User: The target is kinesin light chain from an unclassified Pseudogymnoascus.

Target sequence: MANLAATWSQQGRYNKAEQLELQVLDLQKSVLGEKHPDTILAMANLAATYFVQQRYNEAEKLGVDVLSLYQEVLGDKHPDTISAREILMATYKKLGRYDEAKKLESQS

Starting minibinder: MLTRKERFERLKAEALAFIDEQVAKMSPEQRERFERKGYRLFEERTNRIFESGREFSPEALLARANIEVAIFAADD

Here is the predicted structure of the unmutated complex.
């Protein structure tokens, strides 16, 4: 248990977060397919990582795909779809694209 | 040997520890909002995964924790 907690340490995880998340995403696409919920979750996690790093253009590009896939696979009311919508709305606001953010809000 | 429930609770506890570390880095306003409802939303969403009978992994629970943190970091 102590070793698992150390593996998840804040410093170690963030220093490698993007690189590891890209590797996980590539593997999941090849093993599970692009529309598998776990693959979409890996994409959503990467978009969240980009957002926290203030890389809003990268977060937006991935977030659009994530939201579209979750809507198709899980539907608009699923908690994962709602979370993806919220991050994308926040991303648009950080980019100054307030009309896009408002459009997403009205569609929820 | 851990049951499915015991394994889930341990993984959830580890994800919550990650959230605690991130919340400590938030602004006072973001921290207050997270403490008021962010923990509850994370628990509700992850408990629903357990109750559904779906598979769960350390990576999936941590991904949801990271996503929840990002949502609250985005608020003013």
């Amino acid at each position: 248990m102590a070793n698992l907690a150390a593996t998840w340490s804040q410093q170690g995880r963030y220093n490698k977060a993007e690189q590891l998340e890209l590797q996980v995403l590539d593997l999941q696409k090849s093993v599970l397919g692009e529309k598998h919920p776990d693959t979409i979750l890996a994409m959503a996690n990467l978009a969240a990582t980009y957002f926290v790093q203030q890389r809003y253009n990268e977060a937006e590009k991935l977030g659009v795909d994530v939201l579209s896939l979750y809507q198709e696979v899980l539907g608009d009311k699923h908690p994962d779809t709602i979370s993806a919508r919220e991050i994308l709305m926040a991303t648009y606001k950080k980019l100054g694209r307030y009309d896009e953010a408002k459009k997403l809000e009205s569609q929820s | 040997m851990l049951t499915r429930k015991e394994r889930f609770e341990r993984l959830k506890a580890e994800a919550l520890a990650f959230i605690d570390e991130q919340v400590a880095k938030m602004s006072p306003e973001q921290r207050e909002r997270f403490e008021r409802k962010g923990y509850r939303l994370f628990e509700e969403r992850t408990n629903r995964i357990f109750e559904s009978g779906r598979e769960f992994s350390p990576e999936a629970l941590l991904a949801r924790a990271n996503i929840e943190v990002a949502i609250f970091a985005a608020d003013d």

Reply: Every structure and outcome here comes from prediction, not from measurement.

User: The first candidate carries E43R, at a position in the binder's third helix with no steady target contact. Does that improve predicted binding, or is it a liability?

Reply: It's a predicted liability, so the starting design remains the reference, the best design so far. The candidate has no reliable placement on the target. Reversing the charge might disturb the binder's own electrostatics, but the contacts offer no explanation.

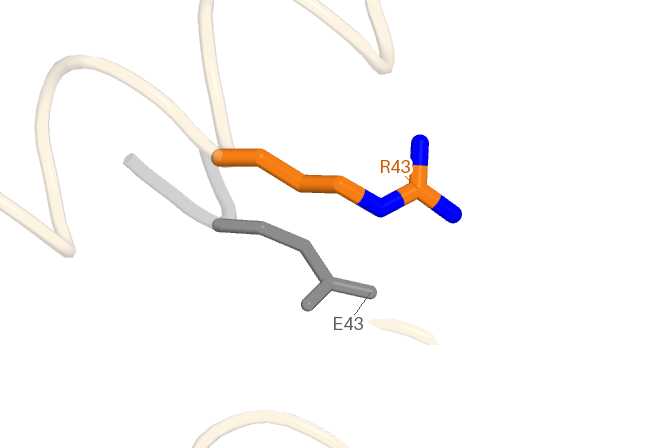
Close-up of E43R, with no target residue near enough to draw; close-ups show old side chains in gray, new ones in orange and target residues in blue. Throughout, dashed lines are the polar contacts of just the one model drawn; the text goes by what most predictions agree on, which may be fewer bonds.

User: In the binder's fourth helix, L62 rests against the target's W8, and A74 against its F51. With L62Y and A74L, would the binder hold on more firmly?

Reply: No, less firmly, by the prediction, and the reference stays. The binding arrangement becomes uncertain. Both side chains grow and could crowd the interface, though neither can be blamed individually.

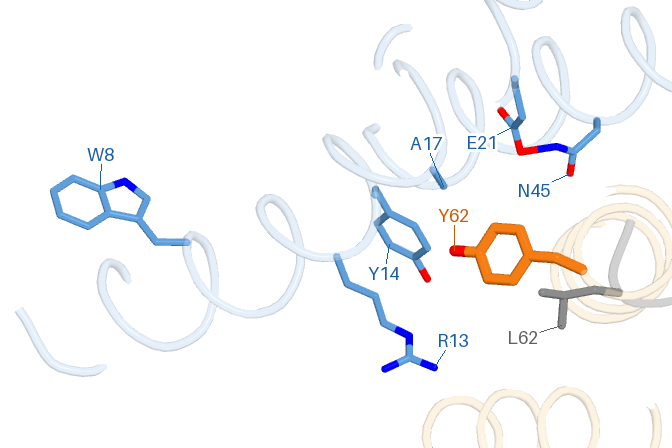
L62Y with the target's W8, R13, Y14, A17, E21 and N45.

User: The binder's E14, in the first helix, makes no lasting contact. Its R64, in the fourth, lies against the target's L41 and forms a salt bridge with D80. Will E14W and R64L let it engage more strongly?

Reply: No, the modelled engagement is far weaker, with no dependable pose, and both are dropped. Leucine is hydrophobic enough for the target's L41 but cannot pair with D80. Losing that charge pair is a plausible cause, although E14W may contribute.

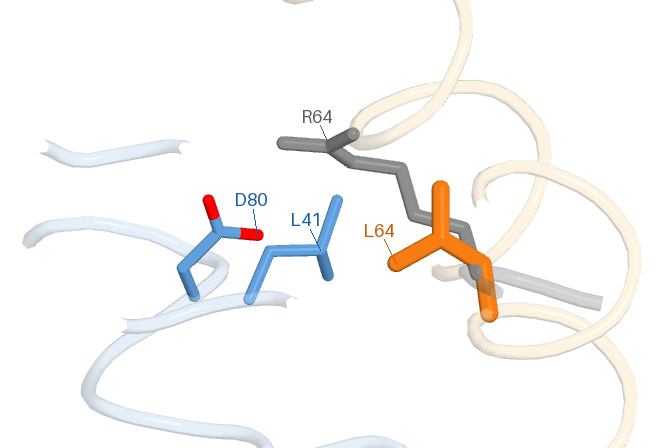
R64L with the target's L41 and D80.

User: Neither R48 in the binder's third helix nor A73 in its fourth touches the target consistently. Are R48A and A73L bad news for binding?

Reply: No, good news: predicted binding rises, and this candidate becomes the reference. The binder's L73 now packs against the target's V52, while its A48 still makes no steady contact. Leucine reaches farther than alanine, so it probably extends the hydrophobic interface, though R48A may share the credit. The gain comes even as the binder's R45 loses its hydrogen bond to the target's S83.

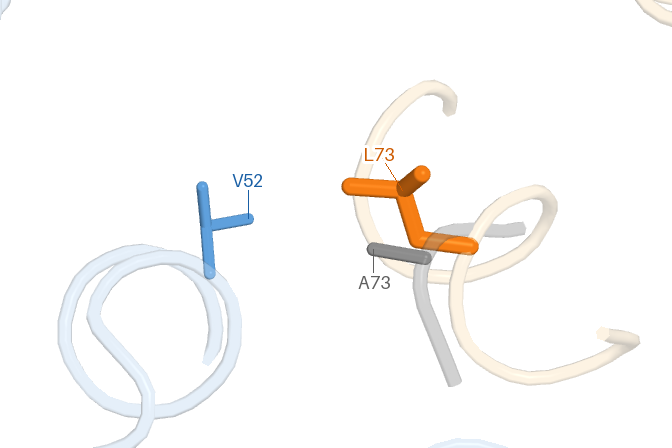
A73L with the target's V52.

User: The binder's R64 meets the target's L41 and D80, and its neighbour N66 hydrogen-bonds to the target's T49 and N45, including the N45 backbone. How would you characterise the impact of R64H and N66M on the bound state?

Reply: The computed bound state is greatly destabilised, so the reference holds. No trustworthy pose emerges. Histidine is shorter than arginine and mostly uncharged, and methionine lacks asparagine's amide, so the pair probably forfeits both the salt bridge and the hydrogen bonds.

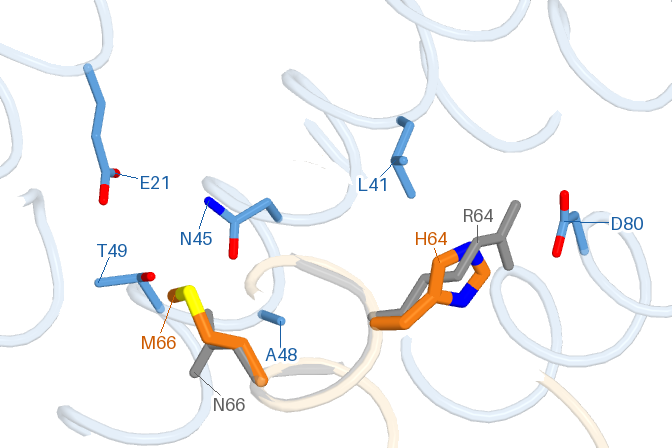
N66M and R64H laid onto the reference pose, with the target's E21, L41, N45, A48, T49 and D80.

User: K25, in the binder's first helix, only grazes the target's Q10, while R64 supplies the salt bridge to D80. What do K25Y and R64P do to affinity?

Reply: They sharply lower predicted affinity and are not kept. The binder's placement is again unresolved. Proline removes the charge and tends to break helices. Each replacement of R64 so far accompanies a large loss, which suggests the arginine matters, though none is tested alone.

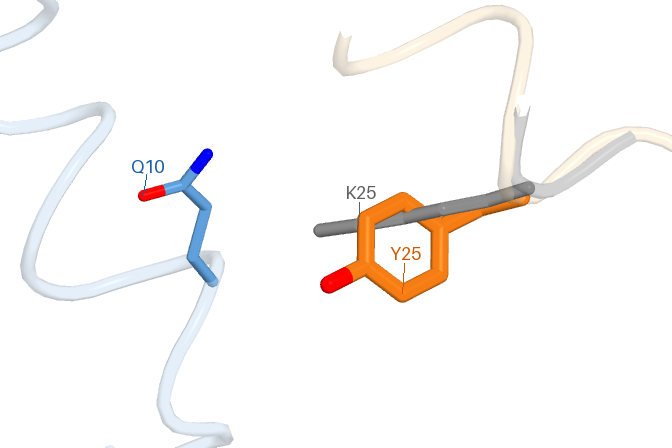
K25Y laid onto the reference pose, with the target's Q10.

User: A70, in the binder's fourth helix, sits against the target's A48. Does A70L improve binding, or is it a liability?

Reply: It's a severe liability in the prediction, and the alanine stays. The candidate finds no convincing pose, and here a single substitution is responsible. Alanine facing alanine lets helices approach closely, so leucine probably has too little room.

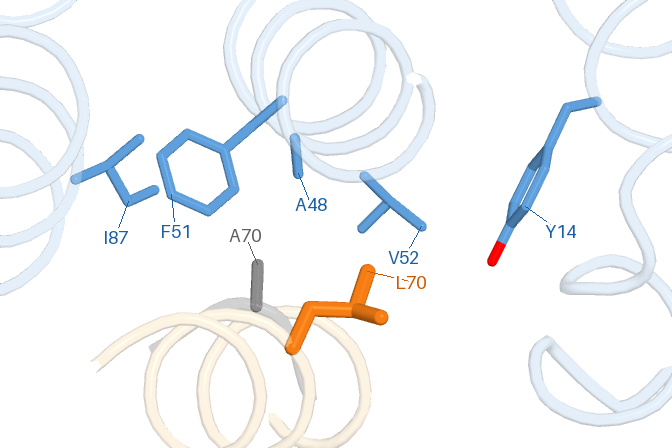
A70L with the target's Y14, A48, F51, V52 and I87.

User: A17 and F18, in the binder's first helix, have no regular contact with the target. Would A17S and F18I give a firmer hold?

Reply: No, the expected hold is much less firm, and the reference is unchanged. The pose shifts: the binder's I18 meets the target's Q10, S17 makes no steady contact, and R64 loses its packing against the target's L41. Serine and isoleucine favor helices less than alanine does, and isoleucine fills less space than phenylalanine, so altered packing within the binder may be responsible.

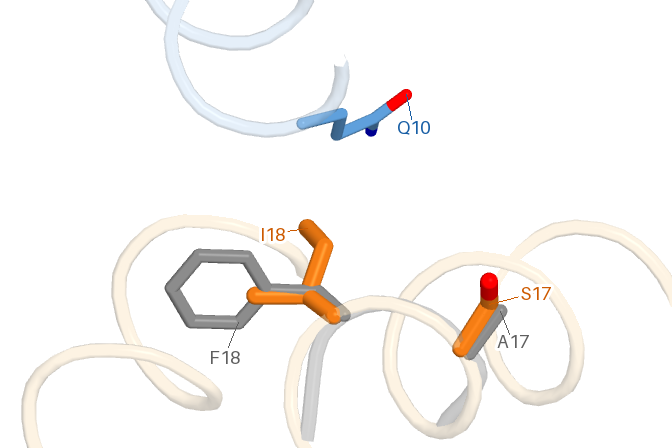
F18I and A17S with the target's Q10, the old binder laid onto the new pose.

User: E68 lies in the binder's fourth helix but has no stable contact with the target. Will E68R let the binder engage more strongly?

Reply: Yes, more strongly, according to the prediction, and E68R joins R48A and A73L in the reference. The arginine has no stable contact either, so direct interactions don't explain the gain. Positive charge might suit the target's acidic D80 and E86 from a distance, but the loss with E43R shows that this swap doesn't help everywhere.

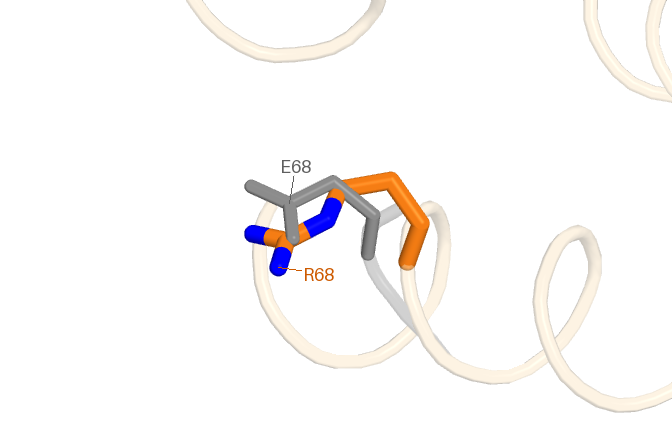
E68R, with no target residue close enough to draw.

User: The binder's A17, in the first helix, and P58, in the fourth, both lack steady target contacts. Is pairing A17R with P58A bad news?

Reply: No, it's good news: modelled binding rises, and both enter the reference. Neither new residue gains a steady contact, so any benefit is presumably indirect. The substitutions might stabilise the binder's helices, but their contributions can't be separated.

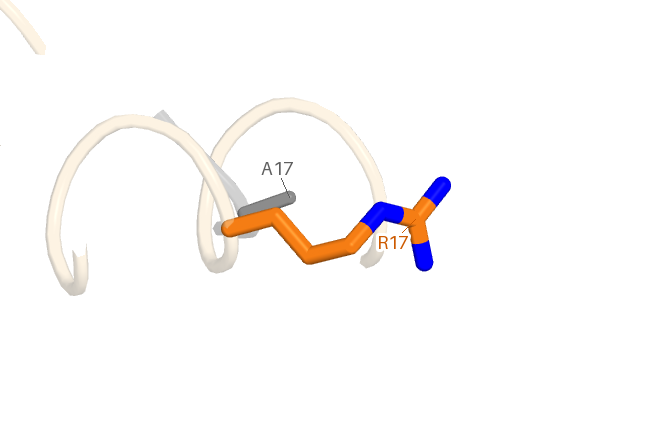
A17R, with no target residue within drawing range.

User: The binder's N66 hydrogen-bonds to the target's N45 and T49, and I71, farther along that helix, nestles against S83 and I87. How do N66L and I71V affect the bound state?

Reply: The predicted bound state is strongly destabilised, with no credible pose, so both are set aside. Leucine's side chain cannot hydrogen-bond, and valine shortens the reach toward the target's I87. Together with the N66M candidate, this suggests position 66 needs its polar amide, though both tests include another substitution.

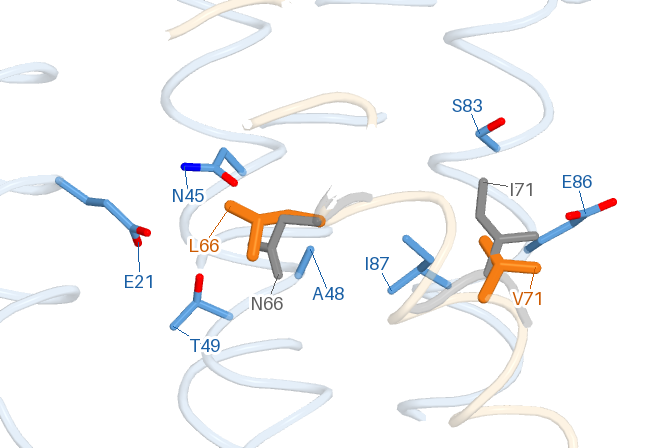
N66L and I71V laid onto the reference pose, with the target's E21, N45, A48, T49, S83, E86 and I87.

User: In the binder's fourth helix, A63 touches the target's L41 and N45, and I67 touches A44 and N45. What do A63L and I67V do to affinity?

Reply: They lower computed affinity, and the reference stands. The binder adopts a different pose, with L63 against the target's A48 and V52, and V67 against I87. Enlarging one side chain while shrinking the other probably spoils the original fit, moving the helix along the target's surface.

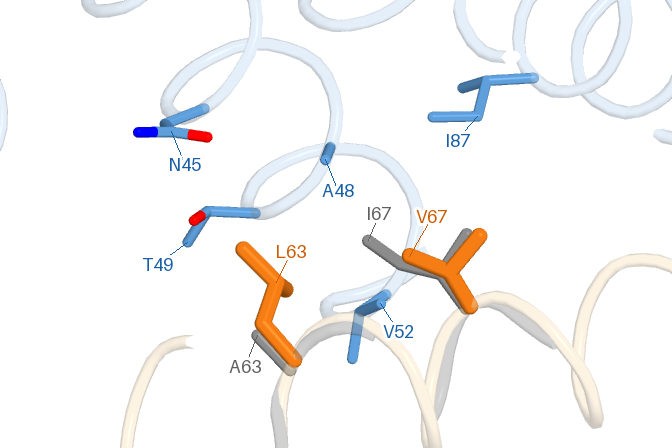
I67V and A63L with the target's N45, A48, T49, V52 and I87, the old binder laid onto the new pose.

User: S27 sits in a binder loop without steady target contact, and in the current reference L62 has none either. Do S27T and L62H improve binding, or are they a liability?

Reply: Neither; the prediction is neutral, and the reference stays. The binder's T27 makes no lasting contact, and H62 just brushes the target's E21 and N45, probably too lightly to matter.

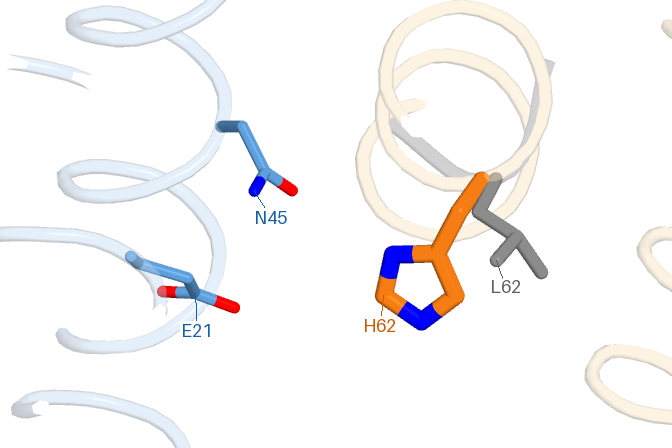
L62H with the target's E21 and N45.

User: I49, in the binder's third helix, also lacks a consistent contact, like L62. Would I49V with L62H hold the target more firmly?

Reply: No, about as firmly as before in the model, so neither is adopted. The binder's V49 makes no steady contact, H62 again skims the target's E21 and N45, and the binder's R45 picks up packing against the target's P79. These peripheral contacts apparently add little.

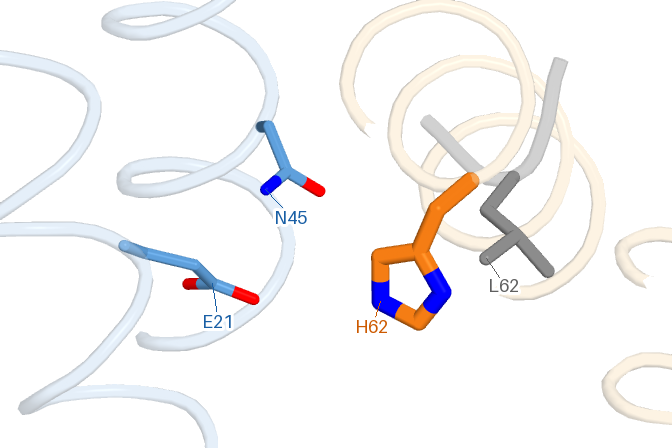
L62H, from the candidate with I49V, beside the target's E21 and N45.

User: The binder's A63 fits against the target's L41 and N45, and its A70 against A48. Will A63G and A70G strengthen engagement?

Reply: No, predicted engagement is far weaker, without a reliable pose, and both alanines stay. Glycine removes their packing methyl groups and makes a helix more flexible. Given the A70L result, position 70 seems to need a small side chain, although A63G could account for this loss.

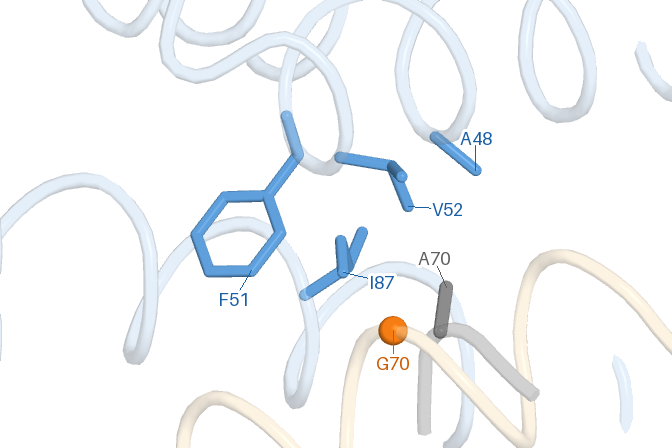
A70G with the target's A48, F51, V52 and I87.

User: The binder's S27 and I49 have no steady target contacts. Are S27T and I49V together bad news?

Reply: No, it's neutral news for predicted binding, and the reference is retained. Neither new residue makes a steady contact, which fits conservative changes being tolerated at these positions.

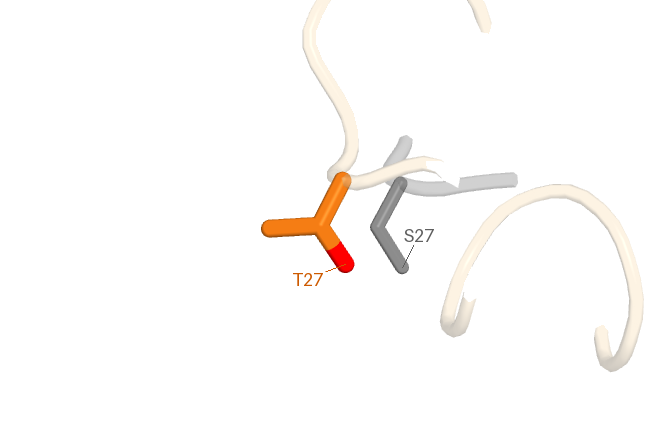
S27T, with no target residue near enough to show.

User: Which design is best overall, and what does this target want from a binder?

Reply: The best carries A17R, R48A, P58A, E68R and A73L. It is predicted to bind far better than the start, with a confidently modelled interface.

Final sequence: MLTRKERFERLKAEALRFIDEQVAKMSPEQRERFERKGYRLFEERTNAIFESGREFSAEALLARANIRVAIFLADD

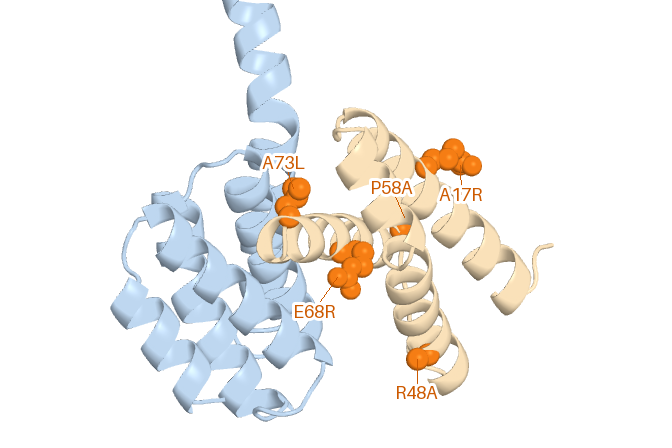
The final complex, with the target pale blue, the binder pale orange and side chains that differ from the start as orange spheres.

The predictions favor an interface carried by the binder's fourth helix. Small alanines at 63, 70 and 74 fit against the target's L41 and N45, A48, and F51, respectively. Larger hydrophobic residues fill the remaining space: the binder's I67 against the target's A44 and N45, I71 against S83 and I87, and L73 against V52.

They also favor polar anchors: the binder's N66 hydrogen-bonding to the target's N45 and T49, and its R64 and R45 forming salt bridges with D80. Outside the direct contacts, arginine is preferred at binder position 68, for uncertain reasons.

The predictions argue most clearly against leucine at binder position 70 and against E43R. Paired substitutions also caution against replacing R64 or N66, putting glycine in the contact helix, or resizing the side chains at 63 and 67.